# A helical minibinder against an antitermination protein

On one helix of the target, an antitermination protein, an aspartate sat between an isoleucine and an alanine on the neighbouring turns. An 82-residue minibinder converged on this charge in the starting model, reaching it with a tyrosine and an arginine from its second helix and a threonine from its third.

Target sequence: MYEVLDRWGAWAAAENSGVDWQPIAAGFKGLLPHGKKSRLQCDDDEGIMIDSCVARLRKYKPEEYELIIAHFVIGISLRTIAKKRKCSDGTIRKKLQAALGFIDAVIYIIHG

Starting binder: NDDDDEEERRMRRRIEAYARSNGANLRERYLRYRKLLYRGIRELAAAPDPSIEKIRRSLDLLGTLTLVYERLVARERRRRAQ

The two are predicted to dock like this:
Amino acid sequence: MYEVLDRWGAWAAAENSGVDWQPIAAGFKGLLPHGKKSRLQCDDDEGIMIDSCVARLRKYKPEEYELIIAHFVIGISLRTIAKKRKCSDGTIRKKLQAALGFIDAVIYIIHG
Amino acid sequence: NDDDDEEERRMRRRIEAYARSNGANLRERYLRYRKLLYRGIRELAAAPDPSIEKIRRSLDLLGTLTLVYERLVARERRRRAQ
């Protein structure tokens, strides 16, 4: 499930879209991966399907929705997210697993 | 700042107009608008002094866009089934 969202996140971030990301001296610069320029991307059909599942997560669990976007689309490490939320790495991993389980269940219900 | 707020208002108006549209090019427009939103979110996150509030508002617009798309697709399927 993690790898499914990783490919979705790359698609959502448009990492291979041909749009140039300007290098910016940013407060989050240390939070974004530097050595990995491109992840594998899902196709548009899978991307739209995952978008729908993530939107349902937003309705029910808005904090987990923000975690999914922050980690998979923006590329912030789980350790950094834990620091910003002032909780342990273990707490963030538990919340991530709950979000992944929710999305997995929604996919199963829709495509069954 | 004020430029970010104006971009947010422009995107909100764009989503509202999309919600009222007659269903032409629903998928293409969805893909275009969501790419603009994701790009904007990443730019806000990469800014020298990132605003959590602006990022959160943009995430709310992204969720709204997705629900609008689902509603428009469902409406179009019903029209085609007639």
């Amino acid at each position: 499930m993690y790898e499914v969202l990783d490919r979705w996140g790359a698609w959502a971030a448009a990492e291979n879209s041909g749009v140039d990301w300007q290098p910016i001296a940013a407060g989050f610069k240390g939070l974004l991966p530097h050595g990995k320029k491109s992840r594998l991307q899902c196709d548009d059909d899978e991307g739209i399907m995952i978008d729908s599942c993530v939107a349902r997560l937003r309705k029910y669990k808005p904090e987990e929705y923000e975690l999914i976007i922050a980690h998979f689309v923006i590329g912030i490490s789980l350790r950094t997210i834990a620091k910003k939320r002032k909780c342990s790495d273990g707490t963030i991993r538990k919340k991530l697993q709950a979000a992944l389980g929710f999305i997995d269940a929604v996919i199963y219900i829709i495509h069954g | 700042n004020d430029d970010d707020d104006e971009e947010e208002r422009r995107m909100r108006r764009r989503i509202e107009a999309y919600a009222r549209s007659n269903g032409a090019n629903l998928r293409e427009r969805y893909l275009r608008y969501r790419k603009l939103l994701y790009r904007g979110i990443r730019e806000l996150a990469a800014a020298p002094d990132p605003s959590i509030e602006k990022i959160r508002r943009s995430l709310d617009l992204l969720g709204t866009l997705t629900l609008v798309y689902e509603r428009l697709v469902a409406r179009e399927r019903r029209r085609r089934a007639q």

All structures and judgments of binding here came from predictions of the interface, and none was checked by experiment.

That aspartate was target Asp51. Binder helix 2 ran past it, from target Asp45, Ile48 and Trp11 toward Val73 and Ile74, while helix 3 covered target Ala55, Arg58, Tyr65 and Glu66. A script made each candidate by substitution in the incumbent, the best design at that point, and only an improvement replaced the incumbent.

## The far half of helix 2 and the patch around target Ala55

The first candidate carried E43A, at a helix 2 glutamate that only grazed target Trp21. Relative to the starting design, it seemed to leave predicted complex formation unaffected. The alanine made no persistent contact, which suggested that the glutamate had contributed little, and the starting design stayed.

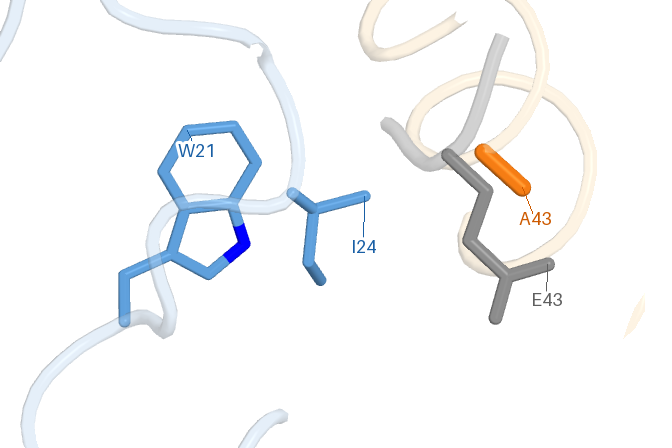
E43A beside target Trp21 and Ile24, with the old side chain in gray, the new one in orange and target residues in blue. Only one of the repeated predictions is pictured each time, with dashes for its possible hydrogen bonds; only those that persist from model to model count as bonds in the text.

Y38E replaced a helix 2 tyrosine that lay against target Ala12 and Val73. The model suggested that this left affinity far lower than before. The binder could no longer be placed reliably, so there were no new contacts to read. A charged carboxylate was probably a poor substitute for a ring on that nonpolar surface.

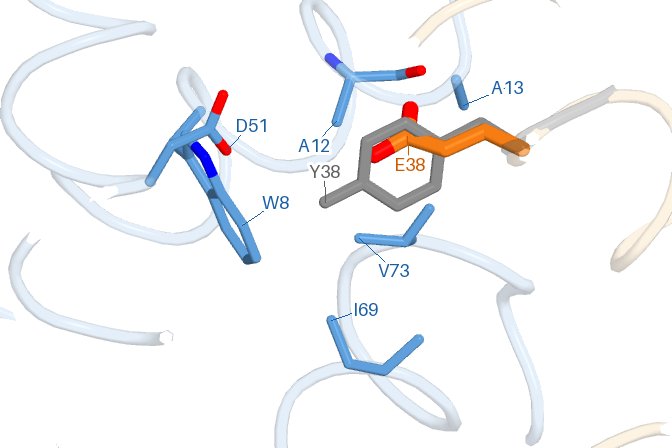
Y38E among target Trp8, Ala12, Ala13, Asp51, Ile69 and Val73.

On helix 3, L67F changed a leucine that just reached target Arg58. In simulations of the complex, the variant was predicted to bind more favorably than the incumbent, and it took over. Phe67 rested on target Ala55, whose small side chain plausibly left room for a broad ring. The gain came despite the loss of a backbone hydrogen bond between binder Leu59 and target Tyr65.

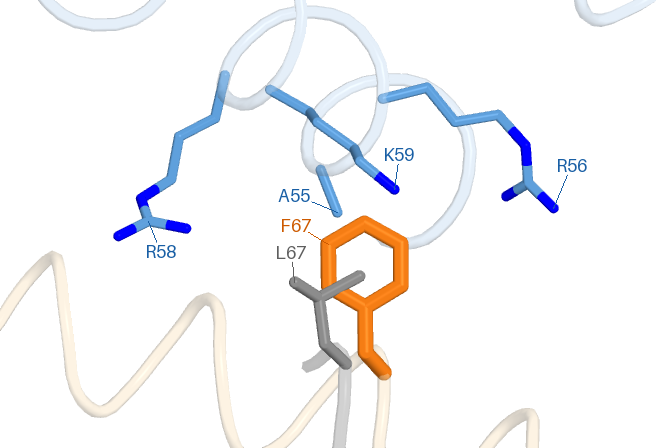
L67F near target Ala55, Arg56, Arg58 and Lys59.

A45S added a hydroxyl to an alanine that sat against target Ile74, near the end of helix 2. Relative to the incumbent, it was predicted to disfavor complex formation. Ser45 still touched Ile74, and binder Leu59 regained its hydrogen bond, but the binder shifted on the target. A polar group may have been awkward to accommodate against the isoleucine.

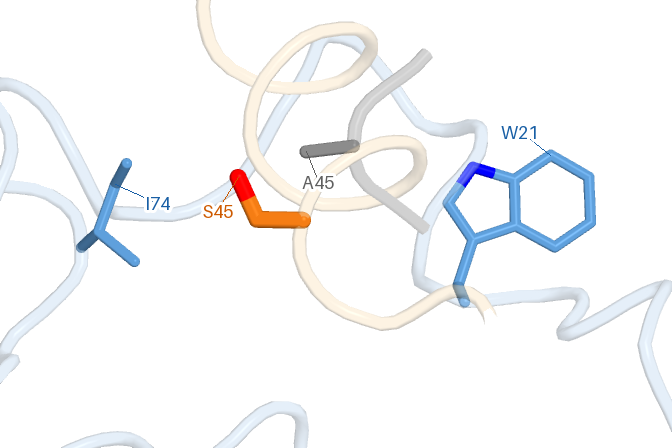
A45S with target Trp21 and Ile74.

R14Q+T66V changed both a helix 1 arginine with no lasting target contact and a helix 3 threonine that lay on target Ala55. Modelled affinity came out higher than before, and both substitutions were carried forward. Gln14 also stayed out of contact, while Val66 met target Asp51 as well as Ala55. Trading a hydroxyl for a methyl could have improved the fit there, but neither substitution was tested alone, so the credit belonged to the pair.

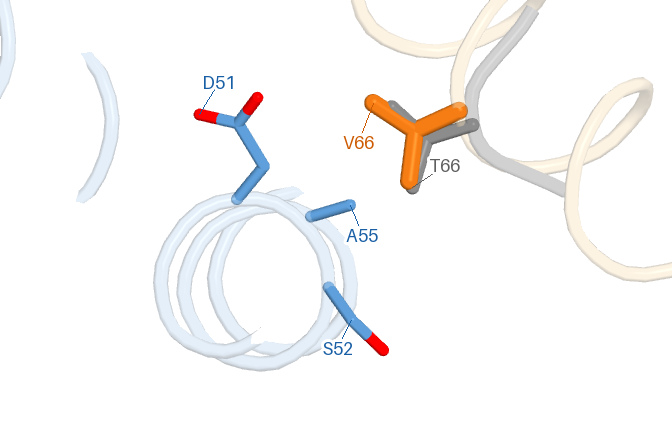
T66V beside target Asp51, Ser52 and Ala55.

## The helix 2 face, from target Ile48 to Ile74

Y38M changed the tyrosine that covered target Ala12 and Val73 and, in this incumbent, also hydrogen-bonded to Asp51. In the simulated complex, the variant was predicted to bind less favorably. Met38 kept only the Val73 contact. Binder Arg34 settled against target Ala12 and Asp51, while binder Arg42 lost its hydrogen bond to the Val73 backbone. The penalty was milder than with glutamate, suggesting that a nonpolar chain did part of the tyrosine's job and that the ring and hydroxyl did the rest.

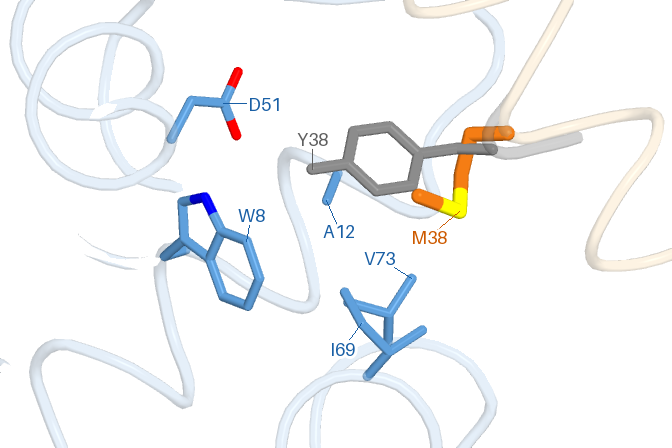
Y38M among target Trp8, Ala12, Asp51, Ile69 and Val73.

L31E put an acid in place of a leucine nestled among target Trp11, Asp44 and Ile48. Compared with the incumbent, it appeared in the prediction to disfavor complex formation strongly. Glu31 retained contact with Ile48 but brought its negative charge close to Asp44. Repulsion and lost nonpolar packing were the likely causes, and gains elsewhere, including binder Arg39 against target Trp21, did not compensate.

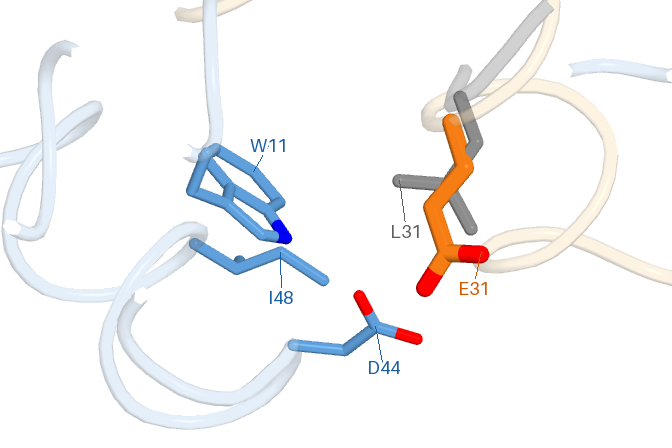
L31E with target Trp11, Asp44 and Ile48.

Next door, Y30D replaced a tyrosine that leaned on target Ile48 and hydrogen-bonded to Asp51. The model left affinity about where it was, and the incumbent stayed. Asp30 merely brushed Ile48, and several other contacts lapsed, but binder Arg34 found a hydrogen bond to target Ser52 and binder Lys35 engaged target Trp11. That rearrangement may have offset the losses.

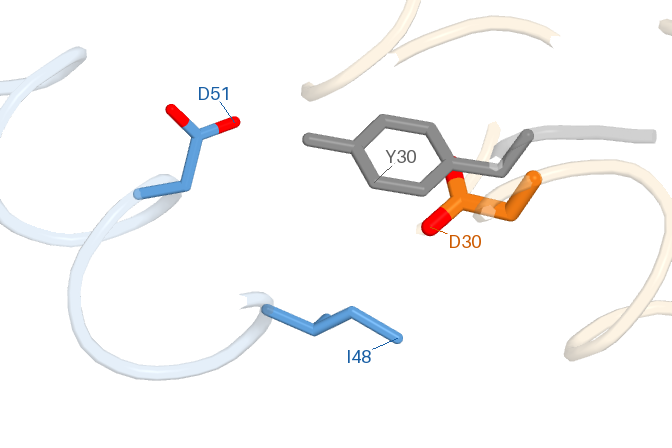
Y30D beside target Ile48 and Asp51.

R34Y+G63W altered both interface helices. Binder Arg34 had lain against target Trp11 and formed a salt bridge with Asp51, whereas binder Gly63 had no regular partner. From the simulations, the variant was expected to bind far less favorably than the incumbent, and no dependable arrangement of the complex emerged. The added rings might have crowded the interface, or the arginine might have been missed, but the effects could not be separated.

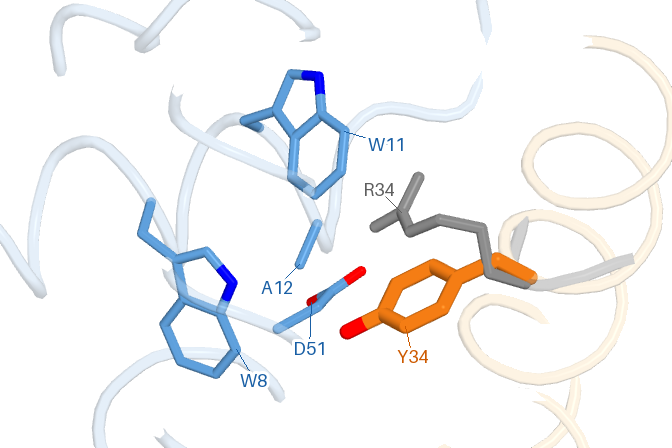
R34Y laid onto the earlier design's pose, with target Trp8, Trp11, Ala12 and Asp51.

I41L moved the branch point of a helix 2 side chain that pressed on target Ile74. Relative to the incumbent, it was computed to disfavor the complex. Leu41 only skimmed target Ile69 and Ile74, and binder Arg42 lost its hydrogen bond to the backbone of target Val73. Since the two isomers are similarly hydrophobic, shape was probably what mattered.

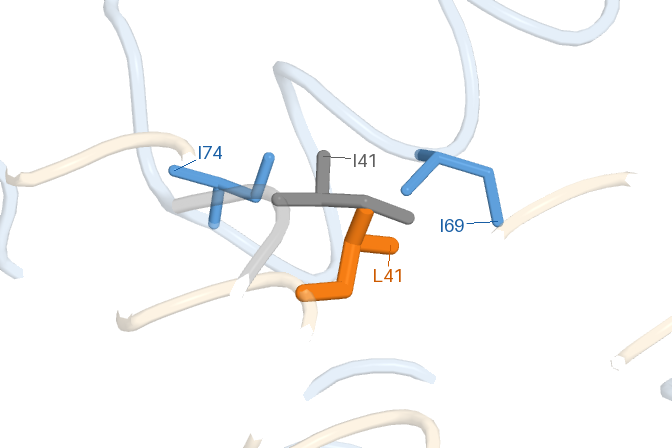
I41L with target Ile69 and Ile74.

## Around target Arg58 and Glu66, and the binder's periphery

D60A removed a helix 3 aspartate that formed a salt bridge with target Arg58. The model suggested higher affinity than before, and this candidate became the incumbent. Ala60 hardly reached Arg58, so the contacts did not explain the gain. An exposed salt bridge often barely repays the cost of shedding water, and alanine suits a helix better than aspartate does; either could have contributed.

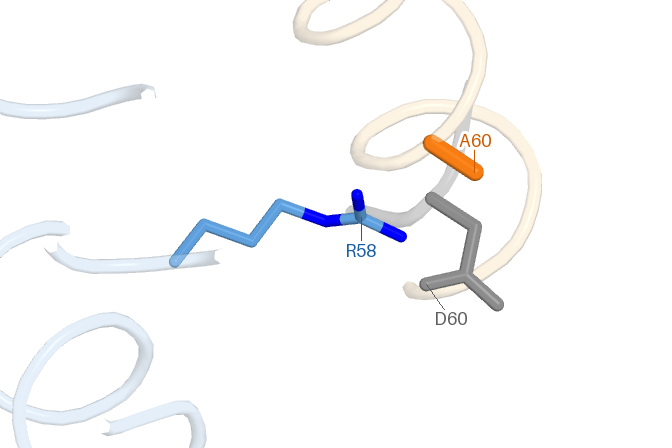
D60A opposite target Arg58.

D3A changed an aspartate near the binder's amino terminus that had no stable contact with the target. The variant was computed to bind about as favorably as the incumbent and was not kept. Ala3 was equally uninvolved, presumably too remote to matter.

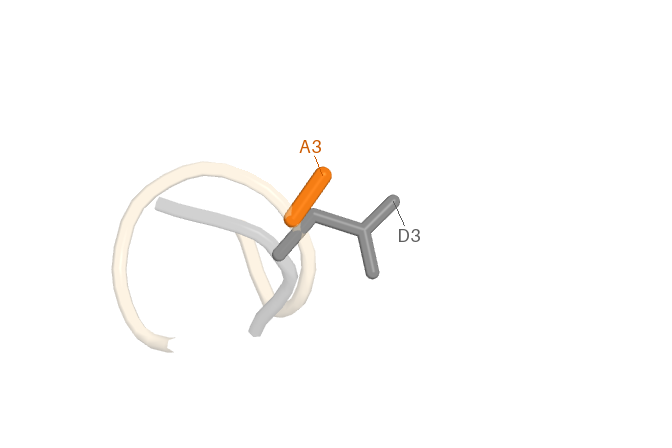
D3A, with no target residue close enough to be drawn.

Y30W+R56I enlarged the binder tyrosine that met target Ile48 and Asp51, and replaced the binder arginine that paired with target Glu66. Against the incumbent, the combination was predicted to disfavor complex formation heavily. The model found no trustworthy placement for the binder. Isoleucine could not have preserved the salt bridge, and a position that tolerated a smaller residue need not have had room for tryptophan, so either or both might have been responsible.

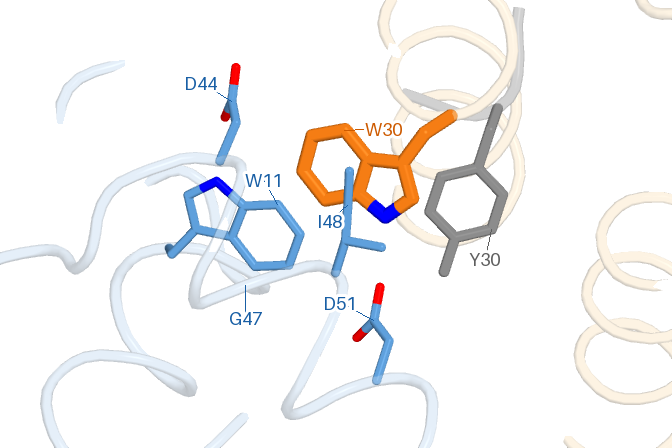
Y30W laid onto the earlier design's pose, with target Trp11, Asp44, Gly47, Ile48 and Asp51.

G63T gave a side chain to the helix 3 glycine, which still lacked a consistent partner. Predicted affinity rose, and the substitution was carried forward. Thr63 lay against target Arg58. A modest side chain probably filled space that glycine had left empty. Tryptophan may have been too large for the same space, although it had been tried only alongside R34Y.

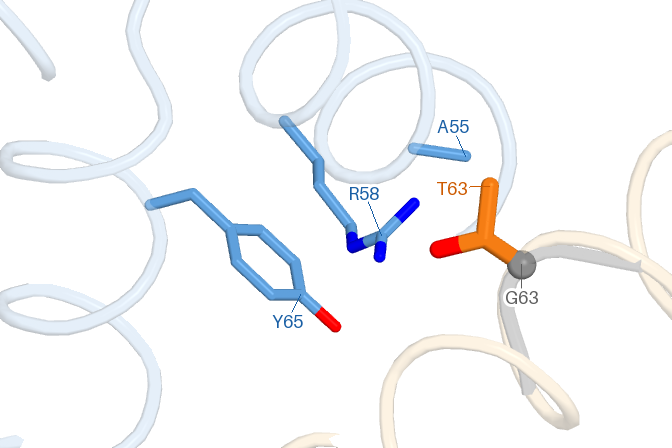
G63T among target Ala55, Arg58 and Tyr65.

R56S shortened the binder arginine that formed the salt bridge with target Glu66. In simulations, this variant was predicted to bind less favorably than the incumbent. Ser56 had no sustained contact with the target, and a contact gained between binder Leu31 and target Trp11 did not make up the difference. This charge pair therefore seemed useful, and its loss could have been part of the penalty for Y30W+R56I.

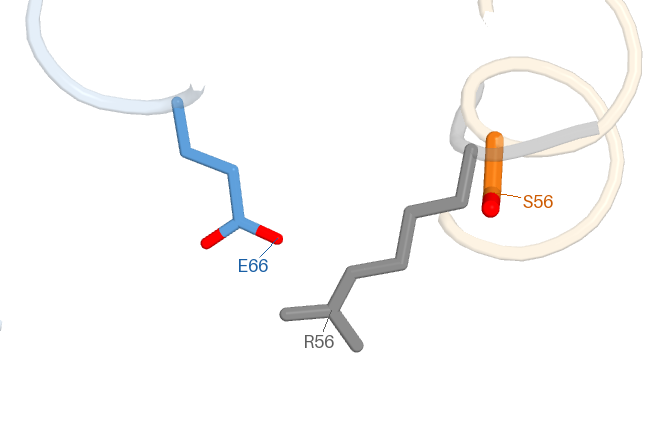
R56S in the binder, opposite target Glu66.

P48S lay in the loop between binder helices 2 and 3, where the proline had no enduring target contact. Relative to the incumbent, it seemed to leave computed complex formation unchanged. The serine found no partner either, which probably accounted for the indifference, and the proline stayed.

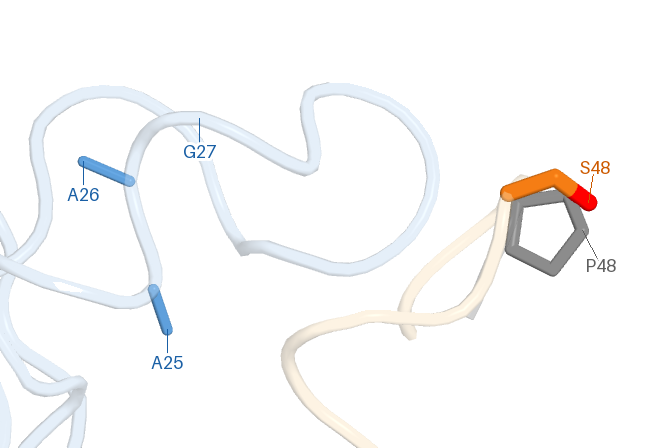
P48S near target Ala25, Ala26 and Gly27.

## The surface at target Tyr65 and the rim of helix 2

L59M exchanged a helix 3 leucine that sat on target Tyr65 and Ile69. The model put affinity higher than before, making this the new incumbent. Met59 kept those partners and also reached target Glu66. Elsewhere, binder Tyr38 gained contact with target Trp8, while binder Arg34 lost its salt bridge to target Asp51. The longer, more flexible methionine probably followed this surface more closely than leucine had.

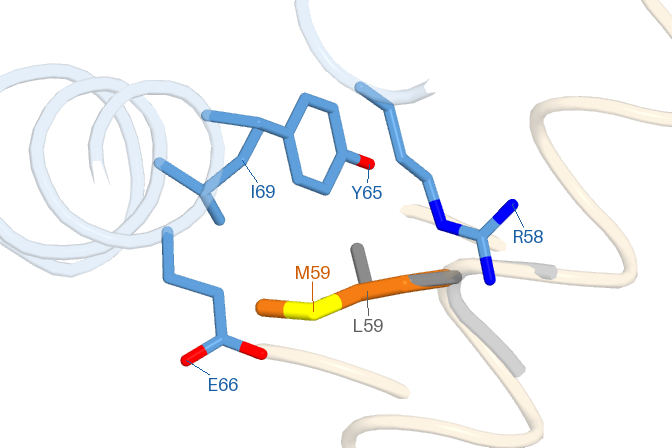
L59M among target Arg58, Tyr65, Glu66 and Ile69.

E43R reversed the charge of the helix 2 glutamate, which by now made no regular contact with the target. In the simulated complex, the variant was predicted to bind about as favorably as the incumbent, which stayed in place. Arg43 did not engage the target, and binder Arg42 lost a hydrogen bond to the backbone of target Ala13 at no evident cost. Together with E43A, this suggested that charge mattered little at this position.

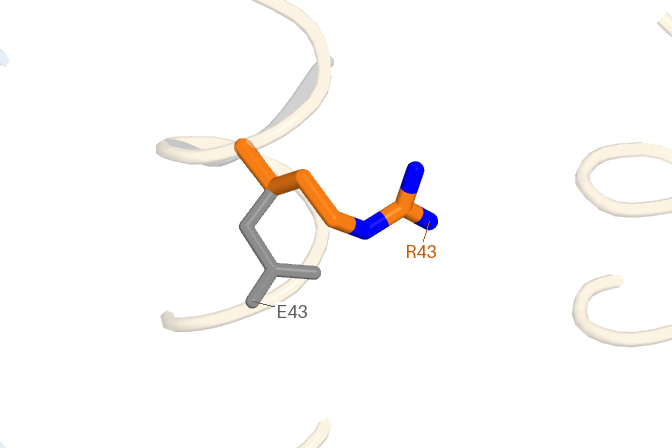
E43R, with no target residue near enough to be drawn.

L62K introduced a positive charge at a helix 3 leucine that lightly touched target Tyr65. Relative to the incumbent, it was predicted to disfavor complex formation by a wide margin. Lys62 formed a salt bridge with target Asp51, but binder Tyr38 lost its packing against target Trp8 and Val73, and binder Met59 lost contact with target Glu66. The new charge pair was probably worth much less than the packing it disturbed, and partly burying a lysine may have added to the cost.

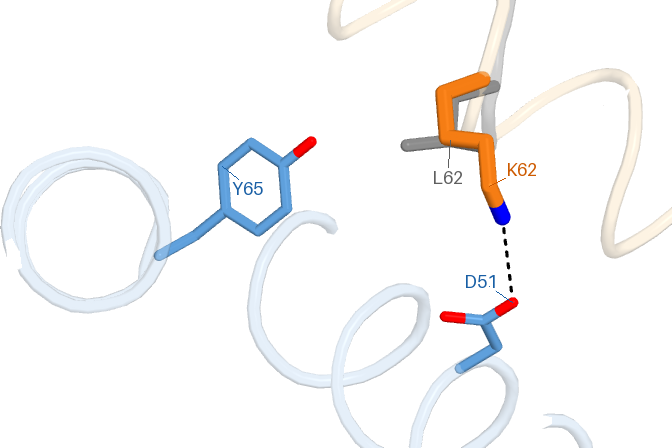
L62K with target Asp51 and Tyr65.

## The interface as a whole

The best design was the L59M candidate, which carried R14Q+L59M+D60A+G63T+T66V+L67F relative to the start. It was predicted to bind far better than the starting design, and its interface was modelled with confidence. Apart from R14Q, every retained substitution lay on helix 3.

Final binder: NDDDDEEERRMRRQIEAYARSNGANLRERYLRYRKLLYRGIRELAAAPDPSIEKIRRSMALLTTLVFVYERLVARERRRRAQ

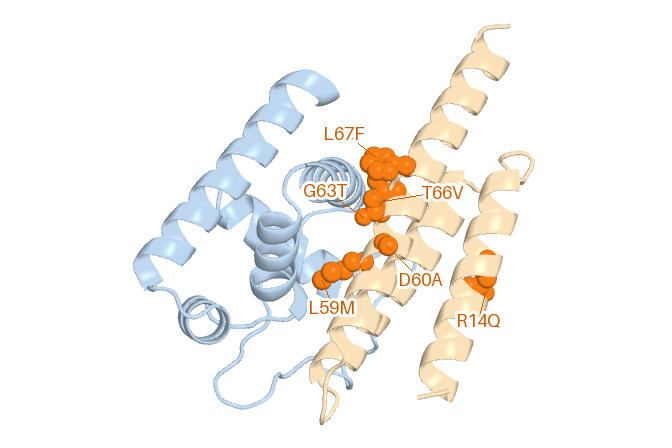
The whole final complex, with the target in pale blue, the binder in pale orange and the side chains that differ from the start as orange spheres.

On binder helix 2, the predictions favored keeping the original packing residues. These were a leucine at 31 against target Asp44 and Ile48, a tyrosine at 38 spanning target Trp8, Ala12 and Val73 with a hydrogen bond to Asp51, and an isoleucine at 41 and an alanine at 45 against target Ile74. Binder Tyr30 contacted the target but could give way to aspartate, and positions 3, 43 and 48 were indifferent to what was tried.

On helix 3, they favored a flexible methionine at 59 over target Tyr65 and Ile69, a small alanine at 60 and a threonine at 63 beside target Arg58, and an aromatic ring at 67 on target Ala55. Valine at 66 was supported only together with R14Q. They also favored keeping binder Arg56 opposite target Glu66. Binder Arg27 and Glu70 paired with target Asp45 and Arg56 respectively, and binder Arg42 hydrogen-bonded to the target backbone, but these residues were never varied.

The predictions argued most strongly against acids at binder positions 31 and 38, lysine at 62, and the bulky combinations R34Y+G63W and Y30W+R56I. A salt bridge was by itself a poor guide, since the one at 56 seemed worth keeping, the one at 60 was dispensable, and the one made at 62 came with a large loss. Close-fitting, uncharged side chains along the contact face were what the models rewarded most consistently.